Engineer: The surface our minibinder covers is a patch of loops and strands on methionine-tRNA ligase from Pseudomonadota, mixing charged and hydrophobic side chains.

The target is: MIMDEISIEDFIKLDLRIAKIIKAEPVEEADKLLKLELDVGSSVTKTVFAGMKKAYDAESLINKLVVCVNNLKHRKMRFGTSEGMILAAGDDDIGIFILSPDDGAIPGMQVR

The starting binder, 81 residues long, is: SMLEDAKEALALAKKIGMSKKEIISHKDDPMVLFDAIEAKASKMPPKEAKKILDQLFKIQEDAGSPLFHYYFIKFVEKEAQ

Structure prediction before any mutation:
């Protein structure tokens, strides 16, 4: 599906940060959800629910560096509040691939 | 699929009696829509409420994906025409 063009002004509304997964566990009552705790730098953590339970073992994600949408509106869910989003490519059919930085990145770094 | 779940979210809102205007007002924030569906289900007989809530909870798992929101907005816009 083809998406509309955006301006650079639209893109800079996103606060994208490197984050580290410091805790990860399956949501037992859910088919697809993992509950993640992210270190987003400066001693700030965020809870995120991600639909990748079928693609990833929760334990394998601990300490993984990811790209987080740091200024996403919170989403109230049955299982708690999701305070952000991690970026991934793909879907349930072709596989889910988490975006990660090269070696040397640290939590809190601004993605630009 | 995300497309099917987005269709089902719209269908569920209509099934519980939400007006077209009410649905359109929340197209950019389906979490408010989900709260409203849950509230209406709590006033239904237990068997019927369970059916509605089971459907809603499955849909909510996809609502963390931008693709779900893209499809949902498109379907709501179609209904407004």
């Amino acid at each position: 599906m083809i998406m509309d063009e955006i301006s650079i002004e639209d893109f800079i509304k996103l606060d994208l940060r490197i984050a580290k997964i410091i805790k990860a566990e399956p949501v037992e009552e859910a088919d697809k959800l993992l509950k993640l705790e992210l270190d987003v730098g400066s001693s700030v953590t965020k809870t995120v629910f991600a639909g990748m339970k079928k693609a990833y073992d929760a334990e394998s994600l601990i300490n993984k560096l990811v790209v987080c949408v740091n200024n996403l509106k919170h989403r109230k869910m049955r299982f708690g509040t999701s305070e952000g989003m991690i970026l991934a490519a793909g879907d349930d059919d072709i596989g889910i691939f988490i975006l990660s930085p090269d070696d040397g990145a640290i939590p809190g770094m601004q993605v630009r | 699929s995300m497309l099917e779940d987005a269709k089902e979210a719209l269908a569920l809102a209509k099934k519980i009696g939400m007006s077209k205007k009410e649905i359109i007002s929340h197209k950019d924030d389906p979490m408010v829509l989900f709260d409203a569906i849950e509230a209406k289900a709590s006033k239904m007989p237990p068997k019927e409420a369970k059916k509605i809530l089971d459907q809603l909870f499955k849909i909510q798992e996809d609502a963390g994906s931008p693709l779900f929101h893209y499809y949902f907005i498109k379907f709501v816009e179609k209904e407004a025409q």

Analyst: Every structure and outcome here is computed, and none reflects a measured affinity. Each step applies binder replacements to the best design so far and is compared with it.

Engineer: Is D35E+K58V+E61K favourable for binding? Binder Asp35 and Lys58 graze target Lys76 and Asp31, respectively. Glu61 rests against target Ala30, Asp31 and Leu33, hydrogen-bonding to the backbone of Asp31 and Lys32.

Analyst: No, it is predicted to be strongly unfavourable, with no reliable pose. Lysine removes a like-charge pairing with target Asp31, but may sacrifice those hydrogen bonds.

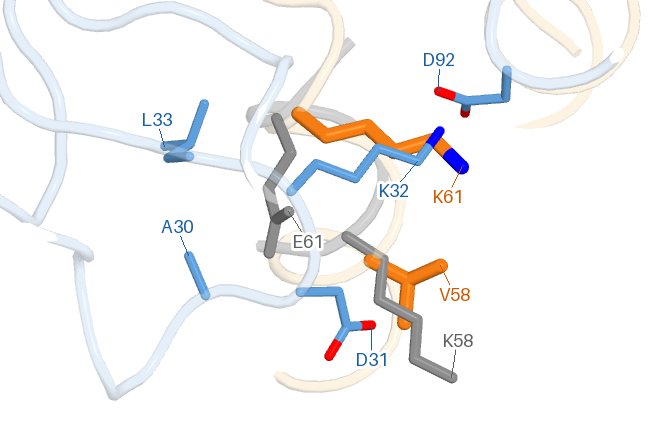
E61K and K58V overlaid on the earlier pose near target Asp31 and Lys32, with old side chains gray, new ones orange and target residues blue. The close-ups each come from a single predicted structure, whose polar contacts are dashed; a bond that most other predictions lack is treated as absent in the text.

Engineer: Is D5Y+F57Y likely to strengthen binding? Asp5 has no steady partner, and Phe57 lies against target Arg78.

Analyst: No, the prediction is weaker binding. Tyr57 keeps that contact, while Tyr5 brushes target Lys32 and binder Asp62 packs against it. The contacts don't explain the decline.

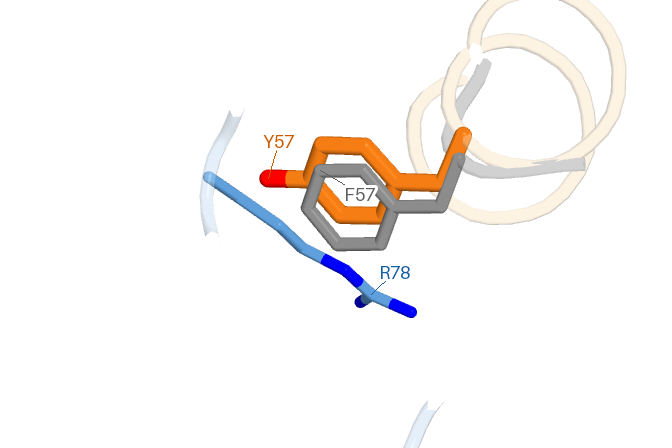
F57Y beside target Arg78.

Engineer: Briefly: D29F+D35W+G64E and binding? Asp29 forms a salt bridge with target Lys73, Asp35 grazes Lys76, and loop residue Gly64 skims target Arg75 and Met85.

Analyst: Impairs it, as modelled. Phe29 meets target Lys73 and Arg75, and Trp35 meets Lys76. Glu64 reaches target Phe49, Met77 and Phe79, bridges to Arg75 and hydrogen-bonds to Ser82. Losing the Lys73 bridge or glycine's flexibility may outweigh these additions.

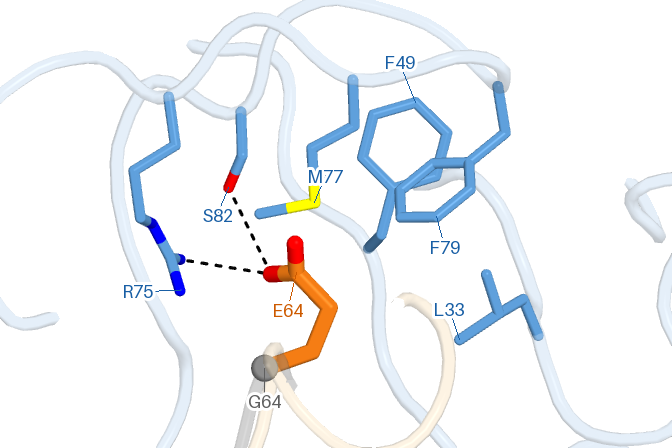
G64E among target Phe49, Arg75, Met77, Phe79 and Ser82.

Engineer: Is F57Y+Q60I+A63F favourable? Near Phe57, Gln60 lightly touches target Met77 and Arg78, and Ala63 grazes Arg75.

Analyst: No, the prediction is very unfavourable, and the binder's placement becomes uncertain. Phenylalanine may be too bulky at 63, though nothing isolates it.

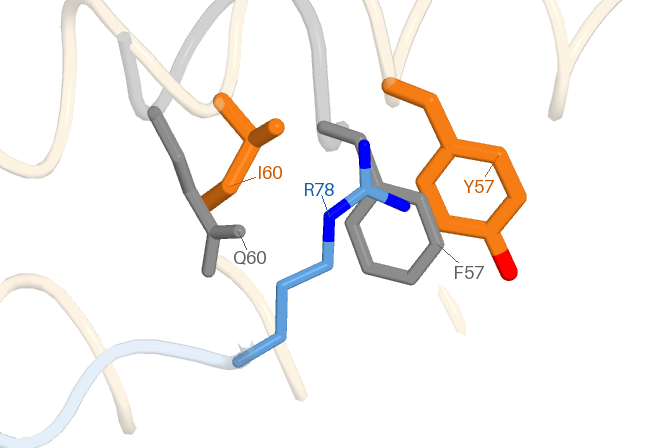
Q60I and F57Y near target Arg78.

Engineer: Is D29R+F57L+K58G likely to strengthen binding? The old residues meet target Lys73, Arg78 and, faintly, Asp31.

Analyst: No, it is expected to weaken it greatly, and no dependable pose emerges. Arginine could repel target Lys73, and glycine could loosen the binder's fourth helix.

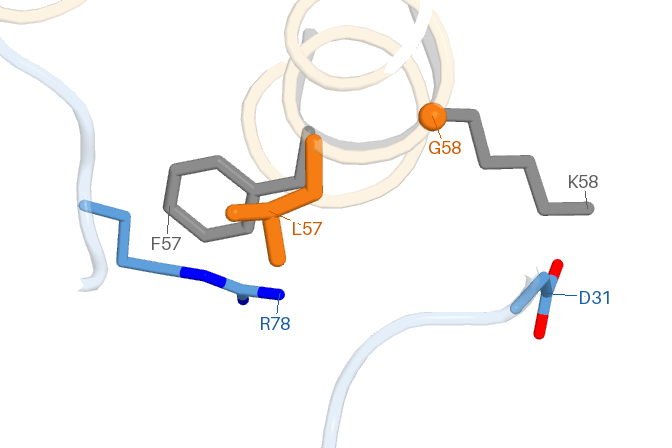
F57L and K58G overlaid on the earlier pose near target Asp31 and Arg78.

Engineer: Briefly: F57I+Q60S+Y70H and binding? Phe57 and Gln60 adjoin target Arg78, while Tyr70, in the fifth helix, covers target Met1 and Met3.

Analyst: Impairs it severely in the prediction, leaving the pose unresolved. Smaller side chains may cover those patches less well.

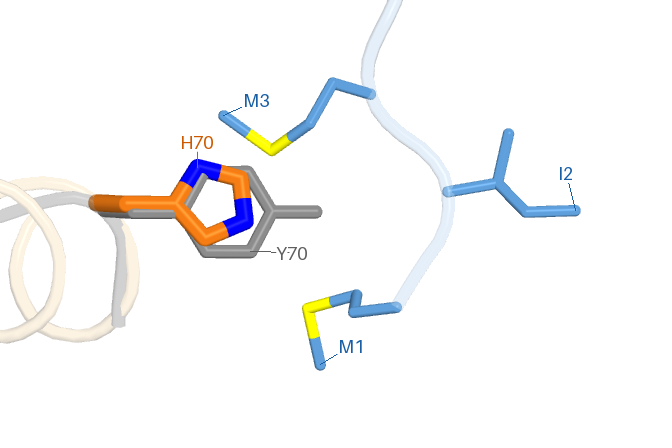
Y70H overlaid on the earlier pose by target Met1, Ile2 and Met3.

Engineer: Is M31L+E61W+Y70F favourable? Met31 leans on target Arg75, Glu61 holds the target's Asp31 loop, and Tyr70 covers the two methionines.

Analyst: No, it computes as highly unfavourable, without a trustworthy pose. Tryptophan may crowd the loop, but any of the three could contribute.

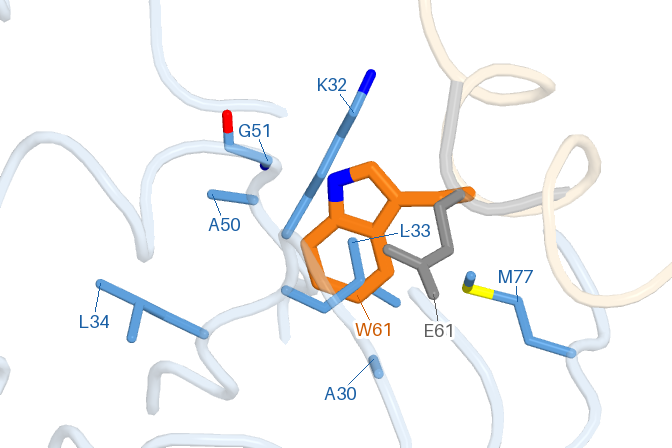
E61W overlaid on the earlier pose among target Ala30, Lys32, Leu33 and Met77.

Engineer: Is D29T+E61D+Y70N likely to strengthen binding? It alters the partners of target Lys73, the Asp31 loop, Met1 and Met3.

Analyst: No, predicted binding is far weaker, with no clear placement. Threonine cannot form a salt bridge, and the shorter aspartate and asparagine may not reach their partners.

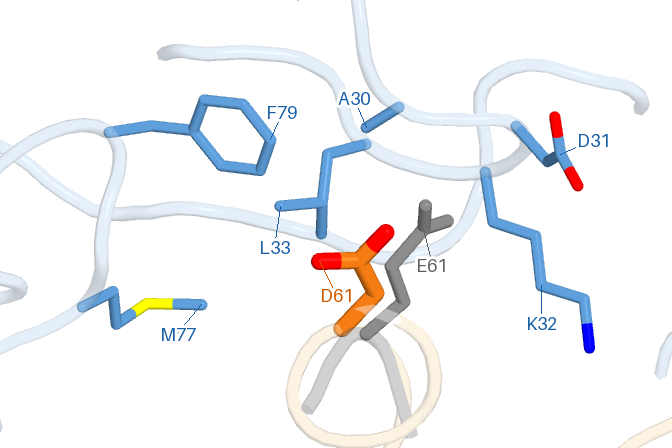
E61D near target Ala30, Asp31, Lys32 and Leu33.

Engineer: Briefly: D62T+A63V and binding? Asp62 pairs with target Lys32, and Ala63 just reaches Arg75.

Analyst: Impairs it sharply, as computed, and no pose is convincing. A charge pair goes, and two adjacent beta-branched residues may strain the fourth helix.

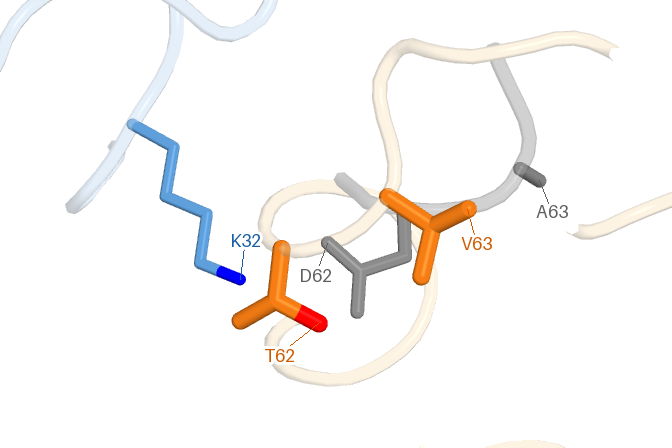
D62T and A63V overlaid on the earlier pose beside target Lys32.

Engineer: Is P30E+K47E+E61A favourable? Pro30 and Lys47 lack steady target contacts, while Glu61 holds the Asp31 loop.

Analyst: No, it is modelled as strongly unfavourable. With no settled pose, the contacts can't tell us which replacement is responsible.

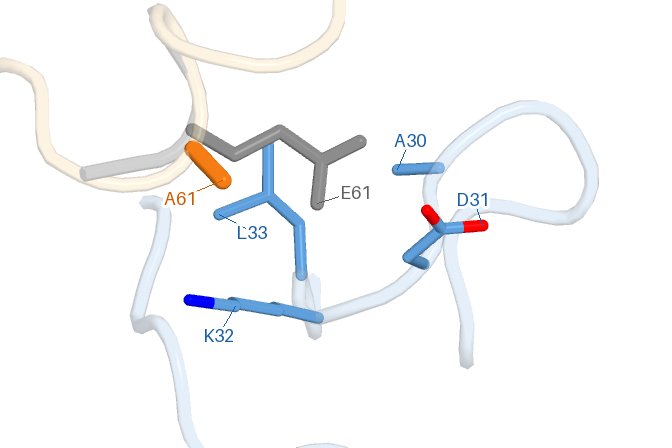
E61A overlaid on the earlier pose by target Ala30, Asp31, Lys32 and Leu33.

Engineer: Is G64A+Y70W+Y71Q likely to strengthen binding? Gly64 skims target Arg75 and Met85, Tyr70 covers Met1 and Met3, and Tyr71 has no regular partner.

Analyst: No, it is expected to weaken it. Trp70 keeps both methionines, Gln71 stays free, and binder Ala63 and Ala64 gain backbone hydrogen bonds with target Arg75. Both steps replacing Gly64 lose ground, so the loop may prefer glycine.

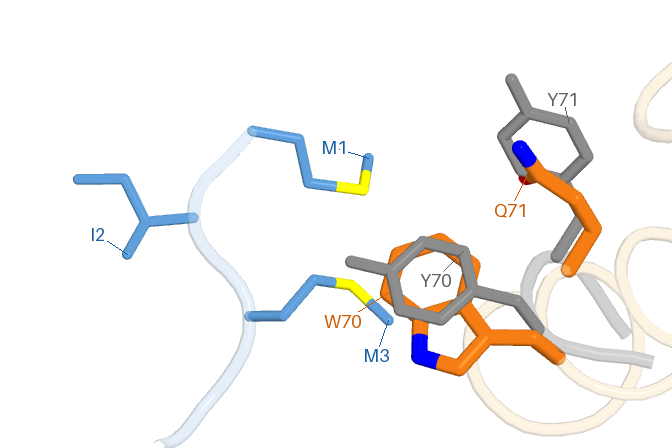
Y70W and Y71Q near target Met1, Ile2 and Met3.

Engineer: Briefly: D29V+D35E+E61P and binding? The originals bridge to target Lys73, graze Lys76 and hold the Asp31 loop.

Analyst: Impairs it greatly in the model, which cannot place the binder reliably. Proline lacks a backbone amide hydrogen and probably disrupts the fourth helix.

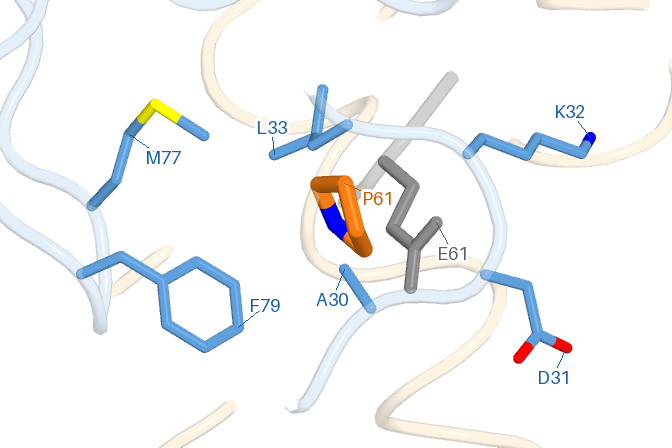
E61P near target Ala30, Asp31, Lys32 and Leu33.

Engineer: Is A39K+F57Y+K78E favourable? Of these binder residues, only Phe57 has a steady partner, target Arg78.

Analyst: Predicted neutral, neither favourable nor harmful, so the start remains the best design so far. Tyr57 still meets Arg78, and the other two make no lasting contact. The extra hydroxyl seems tolerable here.

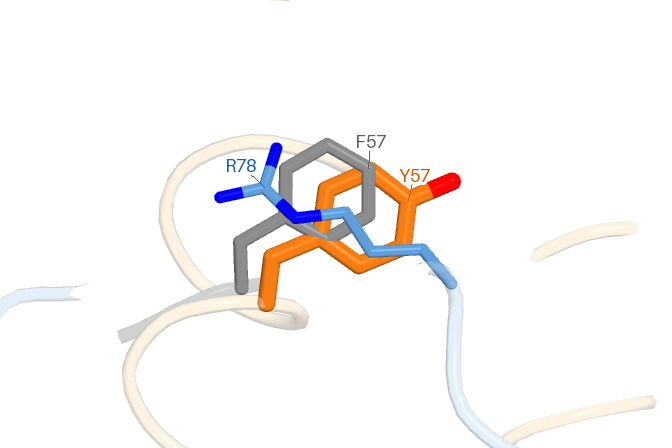
F57Y against target Arg78.

Engineer: Is D5F+A13L+E61A likely to strengthen binding? Asp5 and Ala13, in the first helix, have no steady target contact. Glu61 holds the loop, close to the like charge of target Asp31.

Analyst: Yes, likely, by the prediction, and all three carry forward. The pose shifts, with Ala61 only brushing target Ala30, Lys32, Leu33 and Phe79. Binder Asp29, Pro30 and Met31 gain packing against target Lys73, Arg75 and Lys76, respectively. The salt bridges to Lys73 and Lys32 go, as does Tyr70's contact with Met1.

Phe5 and Leu13 make no steady target contact, yet E61A fares badly with different companions, so they may act through the binder's own packing.

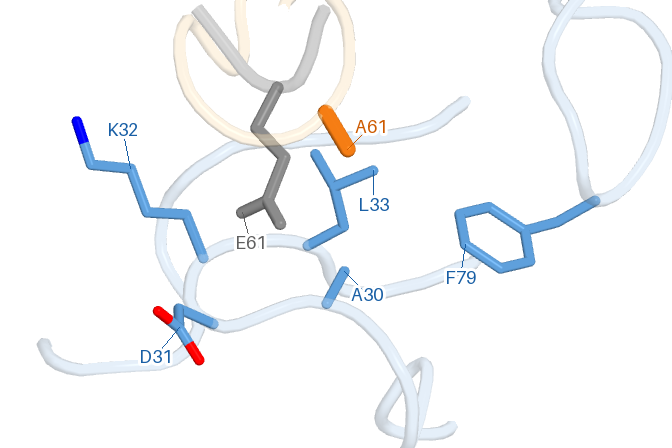
E61A near target Ala30, Lys32, Leu33 and Phe79.

Engineer: Briefly: F34Y+F57H+Q60I and binding? Phe34 now rests on target Lys76, and Phe57 spans Lys76, Met77 and Arg78. Gln60 touches target Met77 and hydrogen-bonds to the Lys76 backbone.

Analyst: Impairs it heavily, as predicted, with no credible pose. Isoleucine's side chain cannot make that hydrogen bond, and more polar rings may fit the strand's long side chains less well.

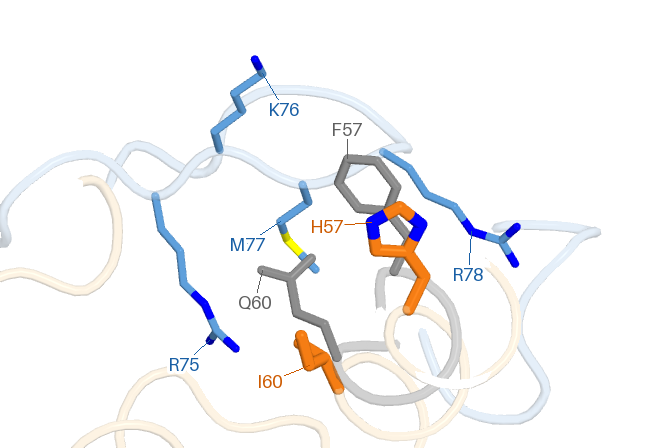
F57H and Q60I beside target Arg75, Lys76, Met77 and Arg78.

Engineer: Is A61E+P66A favourable? Ala61 has only those faint contacts, and Pro66 sits against target Leu72, Arg75 and Met85.

Analyst: Yes, favourable in the prediction, and both are kept. The restored Glu61 now packs against target Leu33 and Phe79 and forms a salt bridge with Arg78. Ala66 keeps Arg75 and Met85 but loses Leu72. Glutamate plausibly benefits from facing an opposite charge, though neither replacement is tested alone.

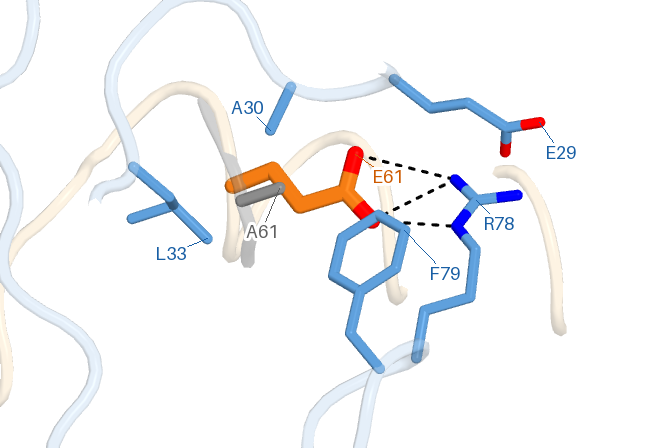
A61E among target Leu33, Arg78 and Phe79.

Engineer: Is D28N+D54L+F57Y likely to strengthen binding? Asp28 grazes target Lys73, Asp54 holds Arg78 by a salt bridge and a backbone hydrogen bond, and Phe57 spans Lys76 to Arg78.

Analyst: No, computed binding is far weaker. Asn28 gains a backbone hydrogen bond with target Lys73, and binder Glu38 bridges to Lys76. But Tyr57 loses Lys76, and Leu54 merely rests against Arg78. Losing Asp54's charge is a plausible cost.

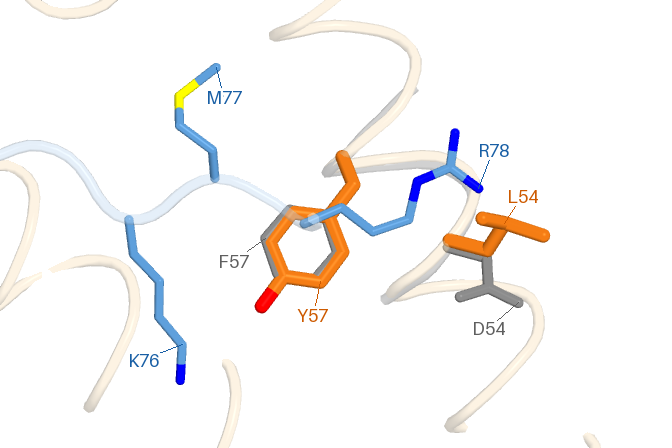
F57Y and D54L beside target Lys76, Met77 and Arg78.

Engineer: Which design is best overall?

Analyst: The start plus D5F+A13L+P66A, with Glu61 restored. It is predicted to bind far better than the start, with a confidently modelled interface.

Its sequence is: SMLEFAKEALALLKKIGMSKKEIISHKDDPMVLFDAIEAKASKMPPKEAKKILDQLFKIQEDAGSALFHYYFIKFVEKEAQ

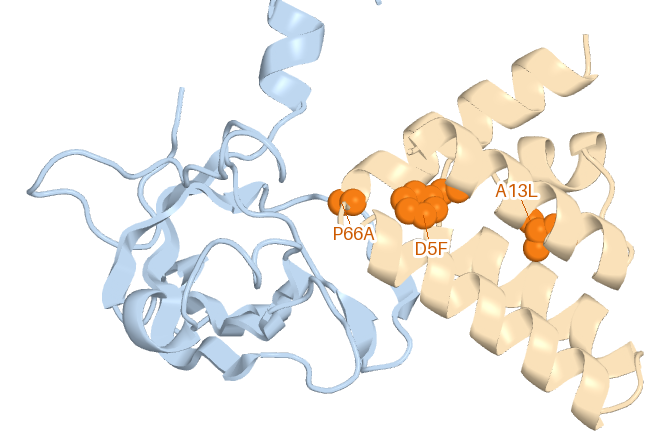
The whole final complex, with the target pale blue, the binder pale orange and side chains differing from the start as orange spheres.

Engineer: What does this target want from a binder?

Analyst: The predictions favour covering the target's basic stretch from Lys73 to Arg78. Binder Pro30, Met31, Phe34 and Phe57 supply nonpolar packing, Asp29 rests against Lys73, and Gln60's amide bonds to the Lys76 backbone. Acidic side chains at binder 54 and 61 pair with target Arg78, while a small Ala66 suffices against Arg75 and Met85. Hydrophobic residues at 5 and 13 may help indirectly.

The predictions disfavour combinations that put aliphatic residues or histidine at 57, remove Asp54, Gln60 or Gly64, or bring proline, glycine or beta-branched residues into the fourth helix. Every step combines replacements, so these preferences are inferences, and extra contacts alone do not ensure better predicted binding.